The target is a transcriptional regulator from Paenibacillaceae.

Target sequence: MTDKEILLRIGARLRDLRKEKGLTQEALGEKGGFHFSYIGQIERGEKNVALLNLAKIAEALEVDISQLFTYTSVGSNEESEADLQEIMHMLEQQNPQQIAMAKNVLKAIFNNK

Starting binder sequence: SISLKDAKEILEEIMKVIEKVPNKKRLLRKARFLLENAELIVKVPKLRDLIADLGEIVEENEDDPKEDDIEDALDNLEAEVKKVKAAQ

Folding the sequences together gives this model.
Amino acid sequence: MTDKEILLRIGARLRDLRKEKGLTQEALGEKGGFHFSYIGQIERGEKNVALLNLAKIAEALEVDISQLFTYTSVGSNEESEADLQEIMHMLEQQNPQQIAMAKNVLKAIFNNK
Amino acid sequence: SISLKDAKEILEEIMKVIEKVPNKKRLLRKARFLLENAELIVKVPKLRDLIADLGEIVEENEDDPKEDDIEDALDNLEAEVKKVKAAQ
Repeated sequence: MTDKEILLRIGARLRDLRKEKGLTQEALGEKGGFHFSYIGQIERGEKNVALLNLAKIAEALEVDISQLFTYTSVGSNEESEADLQEIMHMLEQQNPQQIAMAKNVLKAIFNNK
Repeated sequence: SISLKDAKEILEEIMKVIEKVPNKKRLLRKARFLLENAELIVKVPKLRDLIADLGEIVEENEDDPKEDDIEDALDNLEAEVKKVKAAQ
């Protein structure tokens, strides 16, 4: 995956999350302490955004920073990505013993060597 | 700074670009609303910044319009114009 592809995918995901929250680029910039043009440049893949600025943007969106990277996952596609996100949400709601049990079931299914 | 002539020119040019996209009716309505408020736009520093950004979006979208980029720029400016008008 090229540098440009990474920036485009992060930008596309940022745009989707922002729209999901009902925010304009200007409103998100105001919440995060950024000029609106910077938000726009990131979303269009035109800016090599610093990691700490992504963290501030994620905080302003009230999402985990990992959500900004979901379109950059290696080997993912739209169908698998939706299923993986649903599985992750299910596991995040469980206690550590239940997560360990789920891990063992997945190991049995996939024969993780 | 952006003059009234420059702001109107930017808005007229984006309307030409919008004619090339599928959801043009909604976007044209936003652009016309902004054109009606061009005098306000050039008087308020934040609105001048937003119209200057729209000018950059126009140049980037003349040949291969990206509807989402156009709509985001229009939404930024429209929302802020509405805020300024509501505070009057």

All structures and binding outcomes here are computational predictions, and none has been measured.

What happens with D72->Q? In the starting design, D72 on binder helix 4 forms salt bridges with target R15, R18 and K19, rests against Q25 and lies near the like-charged E43. Predicted affinity falls sharply, and the mutant cannot be placed reliably on the target. A neutral amide probably cannot replace the negative charge facing this basic cluster. The start remains the working design.

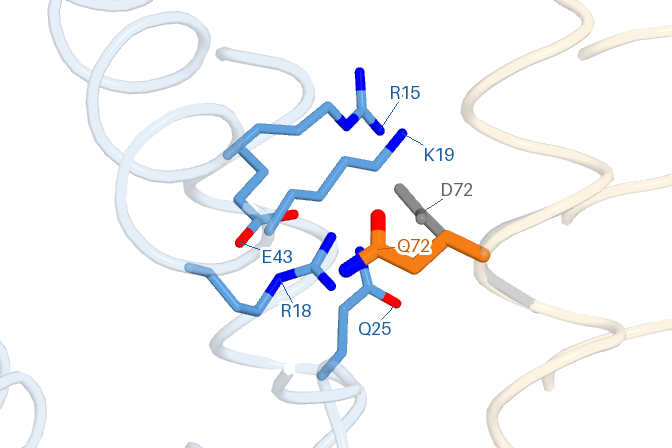
D72->Q is laid onto the earlier design's pose, with the old side chain gray, the new one orange, and target R15, R18, K19, Q25 and E43 blue. Here and below, any dashes link polar atoms that lie close in one sampled model; the text counts only contacts that most of the models share.

What does D53->Y do on helix 3, where the binder's aspartate lies against target F36? The modelled interface improves greatly. The tyrosine contacts target F36 and S37 and hydrogen-bonds to R44, suggesting that the ring suits its aromatic neighbour while the hydroxyl offers a polar partner. This mutant becomes the working design.

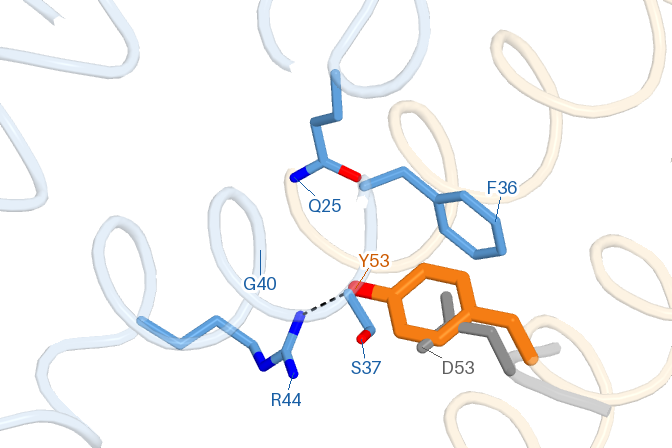
D53->Y is shown with target Q25, F36, S37, G40 and R44.

How do E13->K and D49->E fare together? Binder E13, on helix 1, has no lasting target contact, while D49, on helix 3, only grazes target F36. The mutant is predicted to bind better, and both substitutions are carried forward. K13 stays out of contact, but E49 hydrogen-bonds to target H35 and lies against H35 and F36. Its longer reach may help, though neither substitution is tested alone.

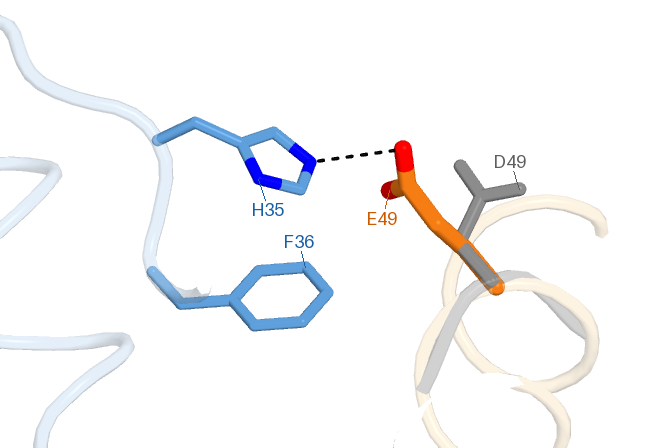
D49->E appears beside target H35 and F36.

What if D69->G removes a helix 4 side chain that forms a salt bridge with target R15 and leans on R44? The modelled interface deteriorates severely, so D69 stays. Glycine makes no stable target contact. Binder D68 and E71 pick up salt bridges to target R15, but D68 and D72 lose theirs to K19. D69 may therefore help position the surrounding charge network.

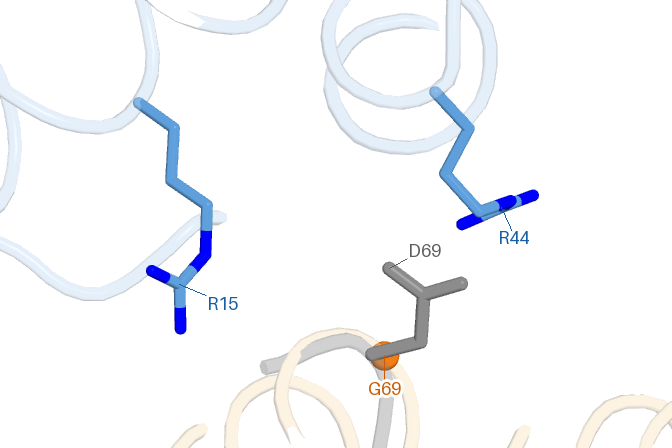
D69->G is drawn with target R15 and R44.

Does R48->K matter, at a helix 3 position with no persistent target contact? Predicted affinity is essentially unchanged. The lysine also stays off the target, and binder K46 loses its packing against target E26 at no evident cost. Exchanging basic residues outside the interface probably alters little. The working design keeps R48.

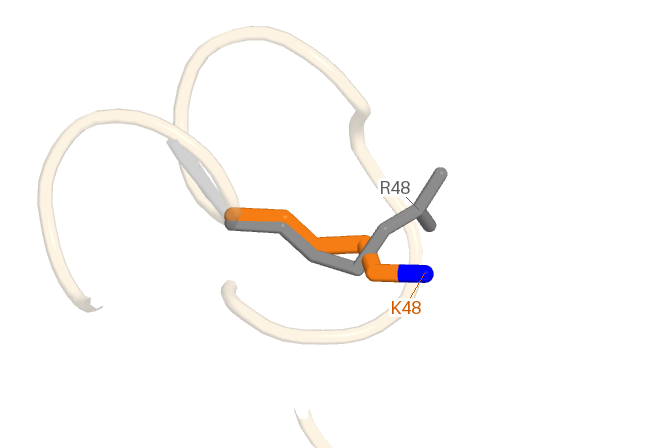
R48->K is shown with no target residue near enough to draw.

What about E80->H on helix 4, where the binder's glutamate presses against the like-charged target E26? The mutant is predicted to bind about as well and is not retained. Histidine only brushes E26, and binder K46 loses both its salt bridge and its packing with that residue. Any relief from repulsion may be offset by these losses.

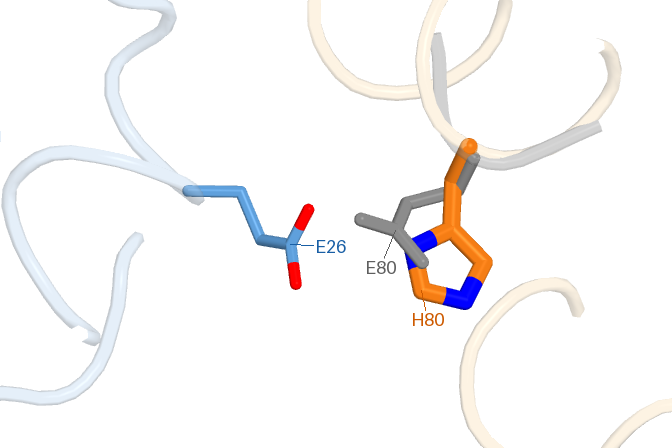
E80->H appears next to target E26.

How does D69->E affect a binder position that pairs with target R15 and touches R44? Predicted affinity drops steeply, and the working design is unchanged. Glutamate still touches R44, but the R15 salt bridge disappears, as do those from binder D68 and D72 to target K19. Taken with the glycine mutant, this suggests that the site needs a negative charge at aspartate's particular reach.

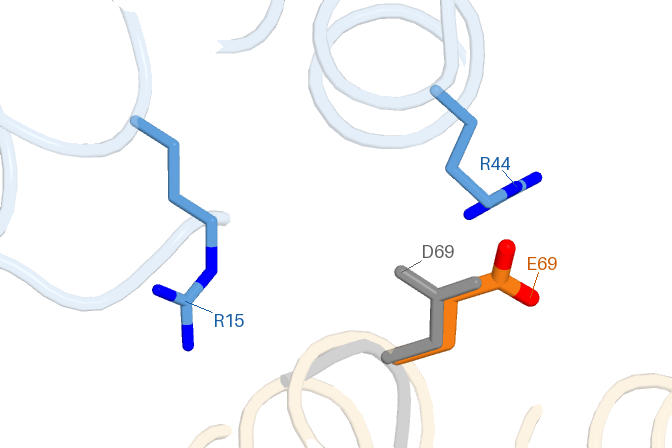
D69->E is shown with target R15 and R44.

What follows from Y53->L, given that the binder's tyrosine contacts target F36 and S37 and hydrogen-bonds to R44? The mutant is predicted to bind far worse, with no dependable bound arrangement to inspect. Leucine has neither ring nor hydroxyl, so hydrophobicity alone seems insufficient. Y53 stays.

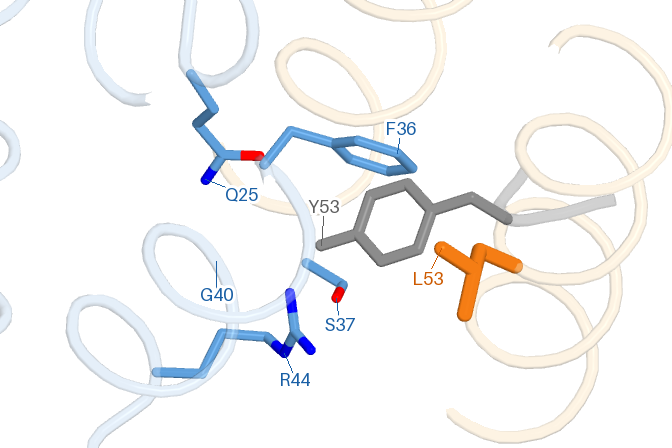
Y53->L is drawn among target Q25, F36, S37, G40 and R44.

And E80->Y, replacing the binder glutamate that sits against the acidic target E26? The modelled interface improves, and Y80 joins the working design. The tyrosine lies against E26, with which binder L50 and N76 also gain contact. Binder K46 adds a salt bridge to target E30, although its packing against E26 is lost, as is that of N76 against target Q25. Since histidine also removes the negative charge without benefit, the gain probably involves the larger ring's fit and these neighbouring adjustments.

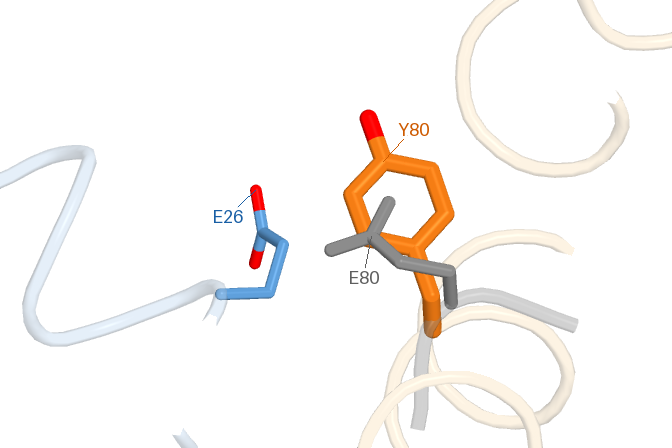
E80->Y is shown beside target E26.

What happens when L35->F accompanies E49->D? Binder L35, on helix 2, makes no regular target contact, whereas E49 hydrogen-bonds to target H35 and touches F36. Predicted affinity holds about level, and neither substitution is kept. The new phenylalanine stays clear of the target, and D49 retains F36 but loses the hydrogen bond. That bond may be dispensable here, which cautions against crediting the earlier paired gain to E49 alone.

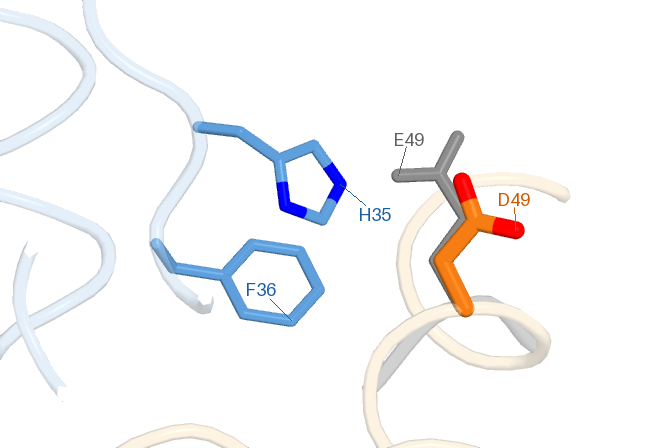
E49->D appears with target H35 and F36.

How does helix 4 respond to D69->E with N76->H? Binder D69 pairs with target R15 and touches R44. Binder N76 hydrogen-bonds to the backbone of target Q25 and E26, bonds to the Q25 side chain and rests against E26. The modelled interface deteriorates greatly, leaving no trustworthy pose, and both substitutions are dropped. Histidine might disrupt those bonds, but D69->E is already damaging alone, so the effect of H76 is unknown.

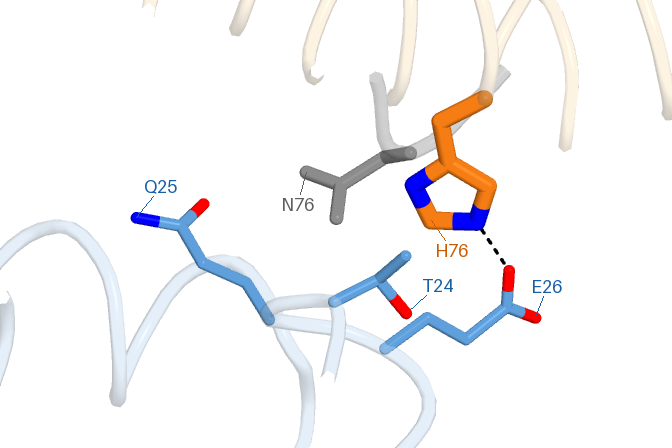
N76->H is drawn with target T24, Q25 and E26.

What does Y53->I make of the binder's contacts with target F36, S37 and R44? Predicted affinity falls a long way, so tyrosine remains. Isoleucine holds only F36, and the salt bridges from binder K46 to target E30 and binder D68 to target K19 vanish, though binder K83 picks up E30. Aspartate, leucine and isoleucine all trail tyrosine, plausibly because none combines a broad ring with a polar tip that reaches R44.

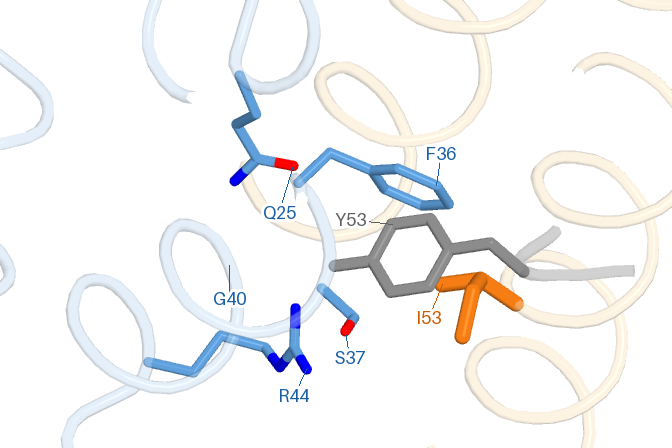
Y53->I is shown among target Q25, F36, S37, G40 and R44.

Does K46->H change things on helix 3, where the lysine forms salt bridges with target E26 and E30? The mutant is predicted to bind much as before, and K46 is kept. Histidine hydrogen-bonds to target E26 and touches E26 and F36, while binder K83 takes over the pairing with E30. These contacts may compensate for the lysine's.

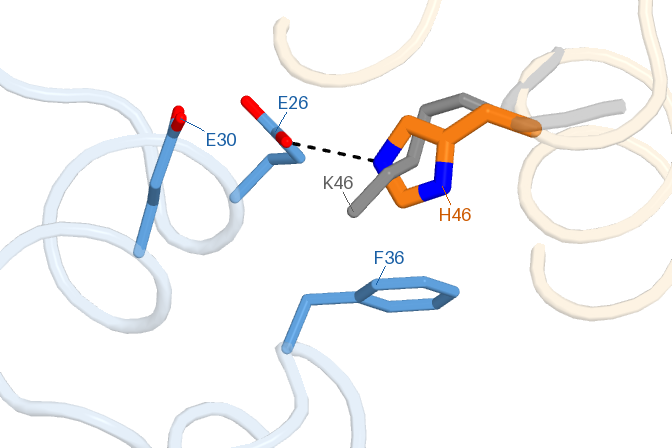
K46->H appears with target E26, E30 and F36.

Where do E49->V and E71->K lead? Binder E49 hydrogen-bonds to target H35 and contacts F36, while E71, on helix 4, just skims target K19. Predicted binding is far worse, no reliable pose emerges, and neither substitution is retained. Valine's side chain cannot hydrogen-bond, and lysine brings positive charge toward a basic patch, so either or both could be responsible.

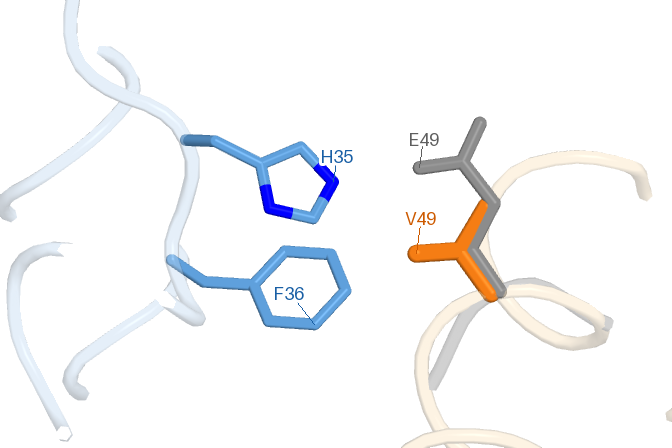
E49->V is laid onto the earlier design's pose beside target H35 and F36.

What does the extra methylene of D68->E do on helix 4, where the aspartate touches target R15 and pairs with K19? The modelled interface is about as good as before, and D68 stays. Glutamate still touches R15 and now forms its salt bridge there instead, while approaching the like-charged target D16. This position appears more tolerant of length than binder position 69.

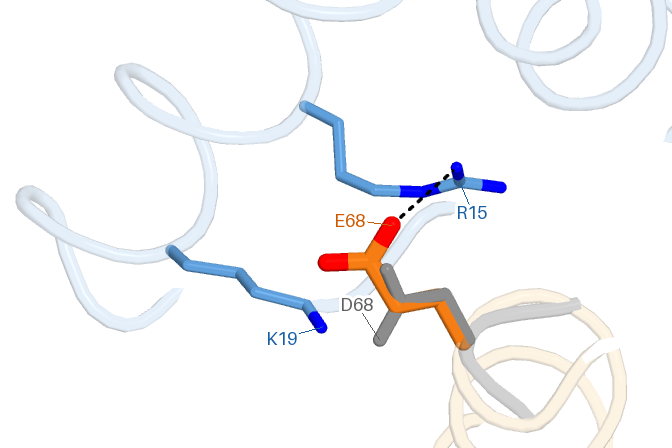
D68->E is drawn with target R15 and K19.

What if I57->L is paired with E71->K? Binder I57, on helix 3, has only a glancing contact with target R44, as E71 does with target K19. Predicted affinity falls sharply, and the pair is set aside. Neither new residue holds a target contact, and binder K46 loses its salt bridges to target E26 and E30, though binder K83 gains one to E30. The faint original contacts hardly explain so large a loss. E71->K is shared with another much poorer mutant, which makes charge repulsion a suspect, but it is never isolated.

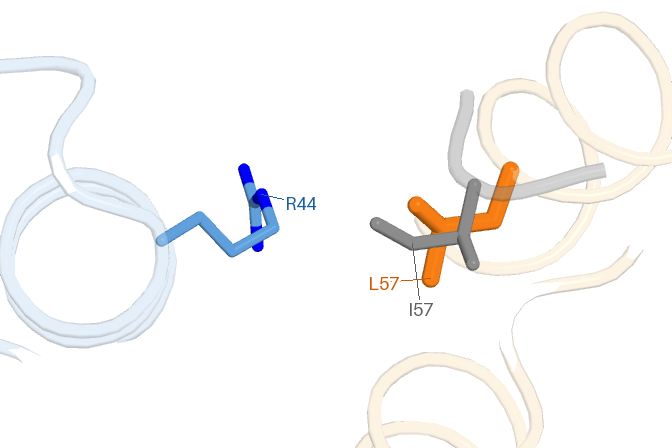
I57->L is shown near target R44.

How do I57->D and E60->Q fare on helix 3, where I57 grazes target R44 and E60 sits near the like-charged target E46? The mutant is predicted to bind worse, and the working design stands. Neither new side chain engages the target consistently. Despite some gains elsewhere, the salt bridges from binder K46 to target E30 and binder D68 to target K19 are lost. Aspartate's poor helix-forming tendency might outweigh the relief of repulsion, but the two effects cannot be separated.

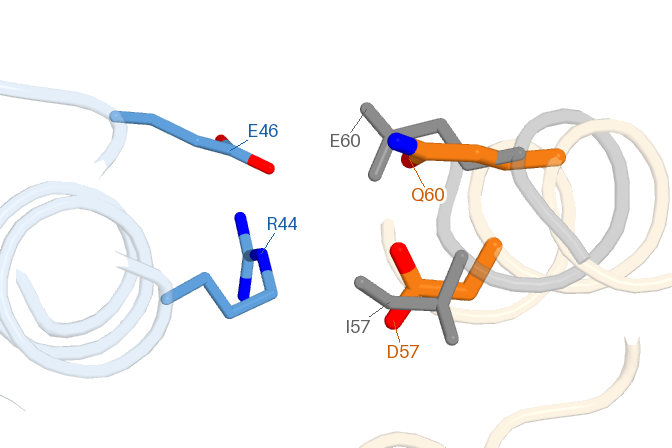
I57->D and E60->Q appear with target R44 and E46.

The best design overall carries E13->K, D49->E, D53->Y and E80->Y, and it is predicted to bind far better than the start, with a confidently modelled interface.

Final binder sequence: SISLKDAKEILEKIMKVIEKVPNKKRLLRKARFLLENAELIVKVPKLRELIAYLGEIVEENEDDPKEDDIEDALDNLEAYVKKVKAAQ

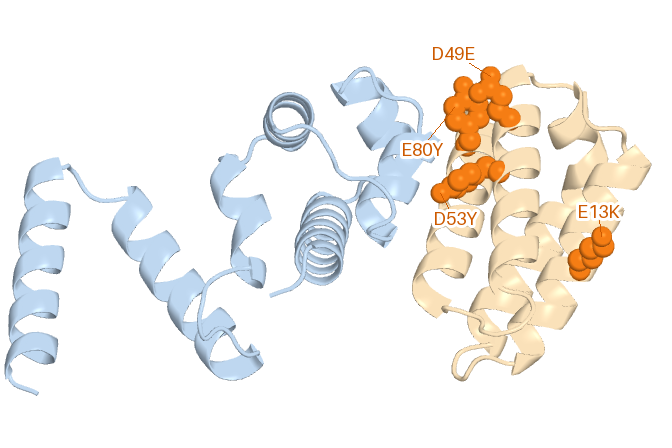
The whole final complex shows the target in pale blue and the binder in pale orange, with side chains that differ from the start as orange spheres.

So what does this target want from a binder? On helix 4, the predictions favor acidic side chains facing target R15, R18 and K19: aspartate at 69 and 72, and either aspartate or glutamate at 68. Further along, N76 supplies hydrogen bonds to target Q25 and E26, though it is never varied alone, and tyrosine is preferred at 80, against E26. On helix 3, they favor tyrosine at 53, spanning target F36, S37 and R44. Binder position 46 accepts lysine or histidine near target E26, and 49 appears to accept either acid beside target F36.

The predictions argue against neutralizing binder D72, removing or lengthening the D69 side chain, and replacing Y53 with an aliphatic residue. More tentatively, because the evidence comes from paired substitutions, they also discourage lysine at 71, valine at 49 and replacing I57.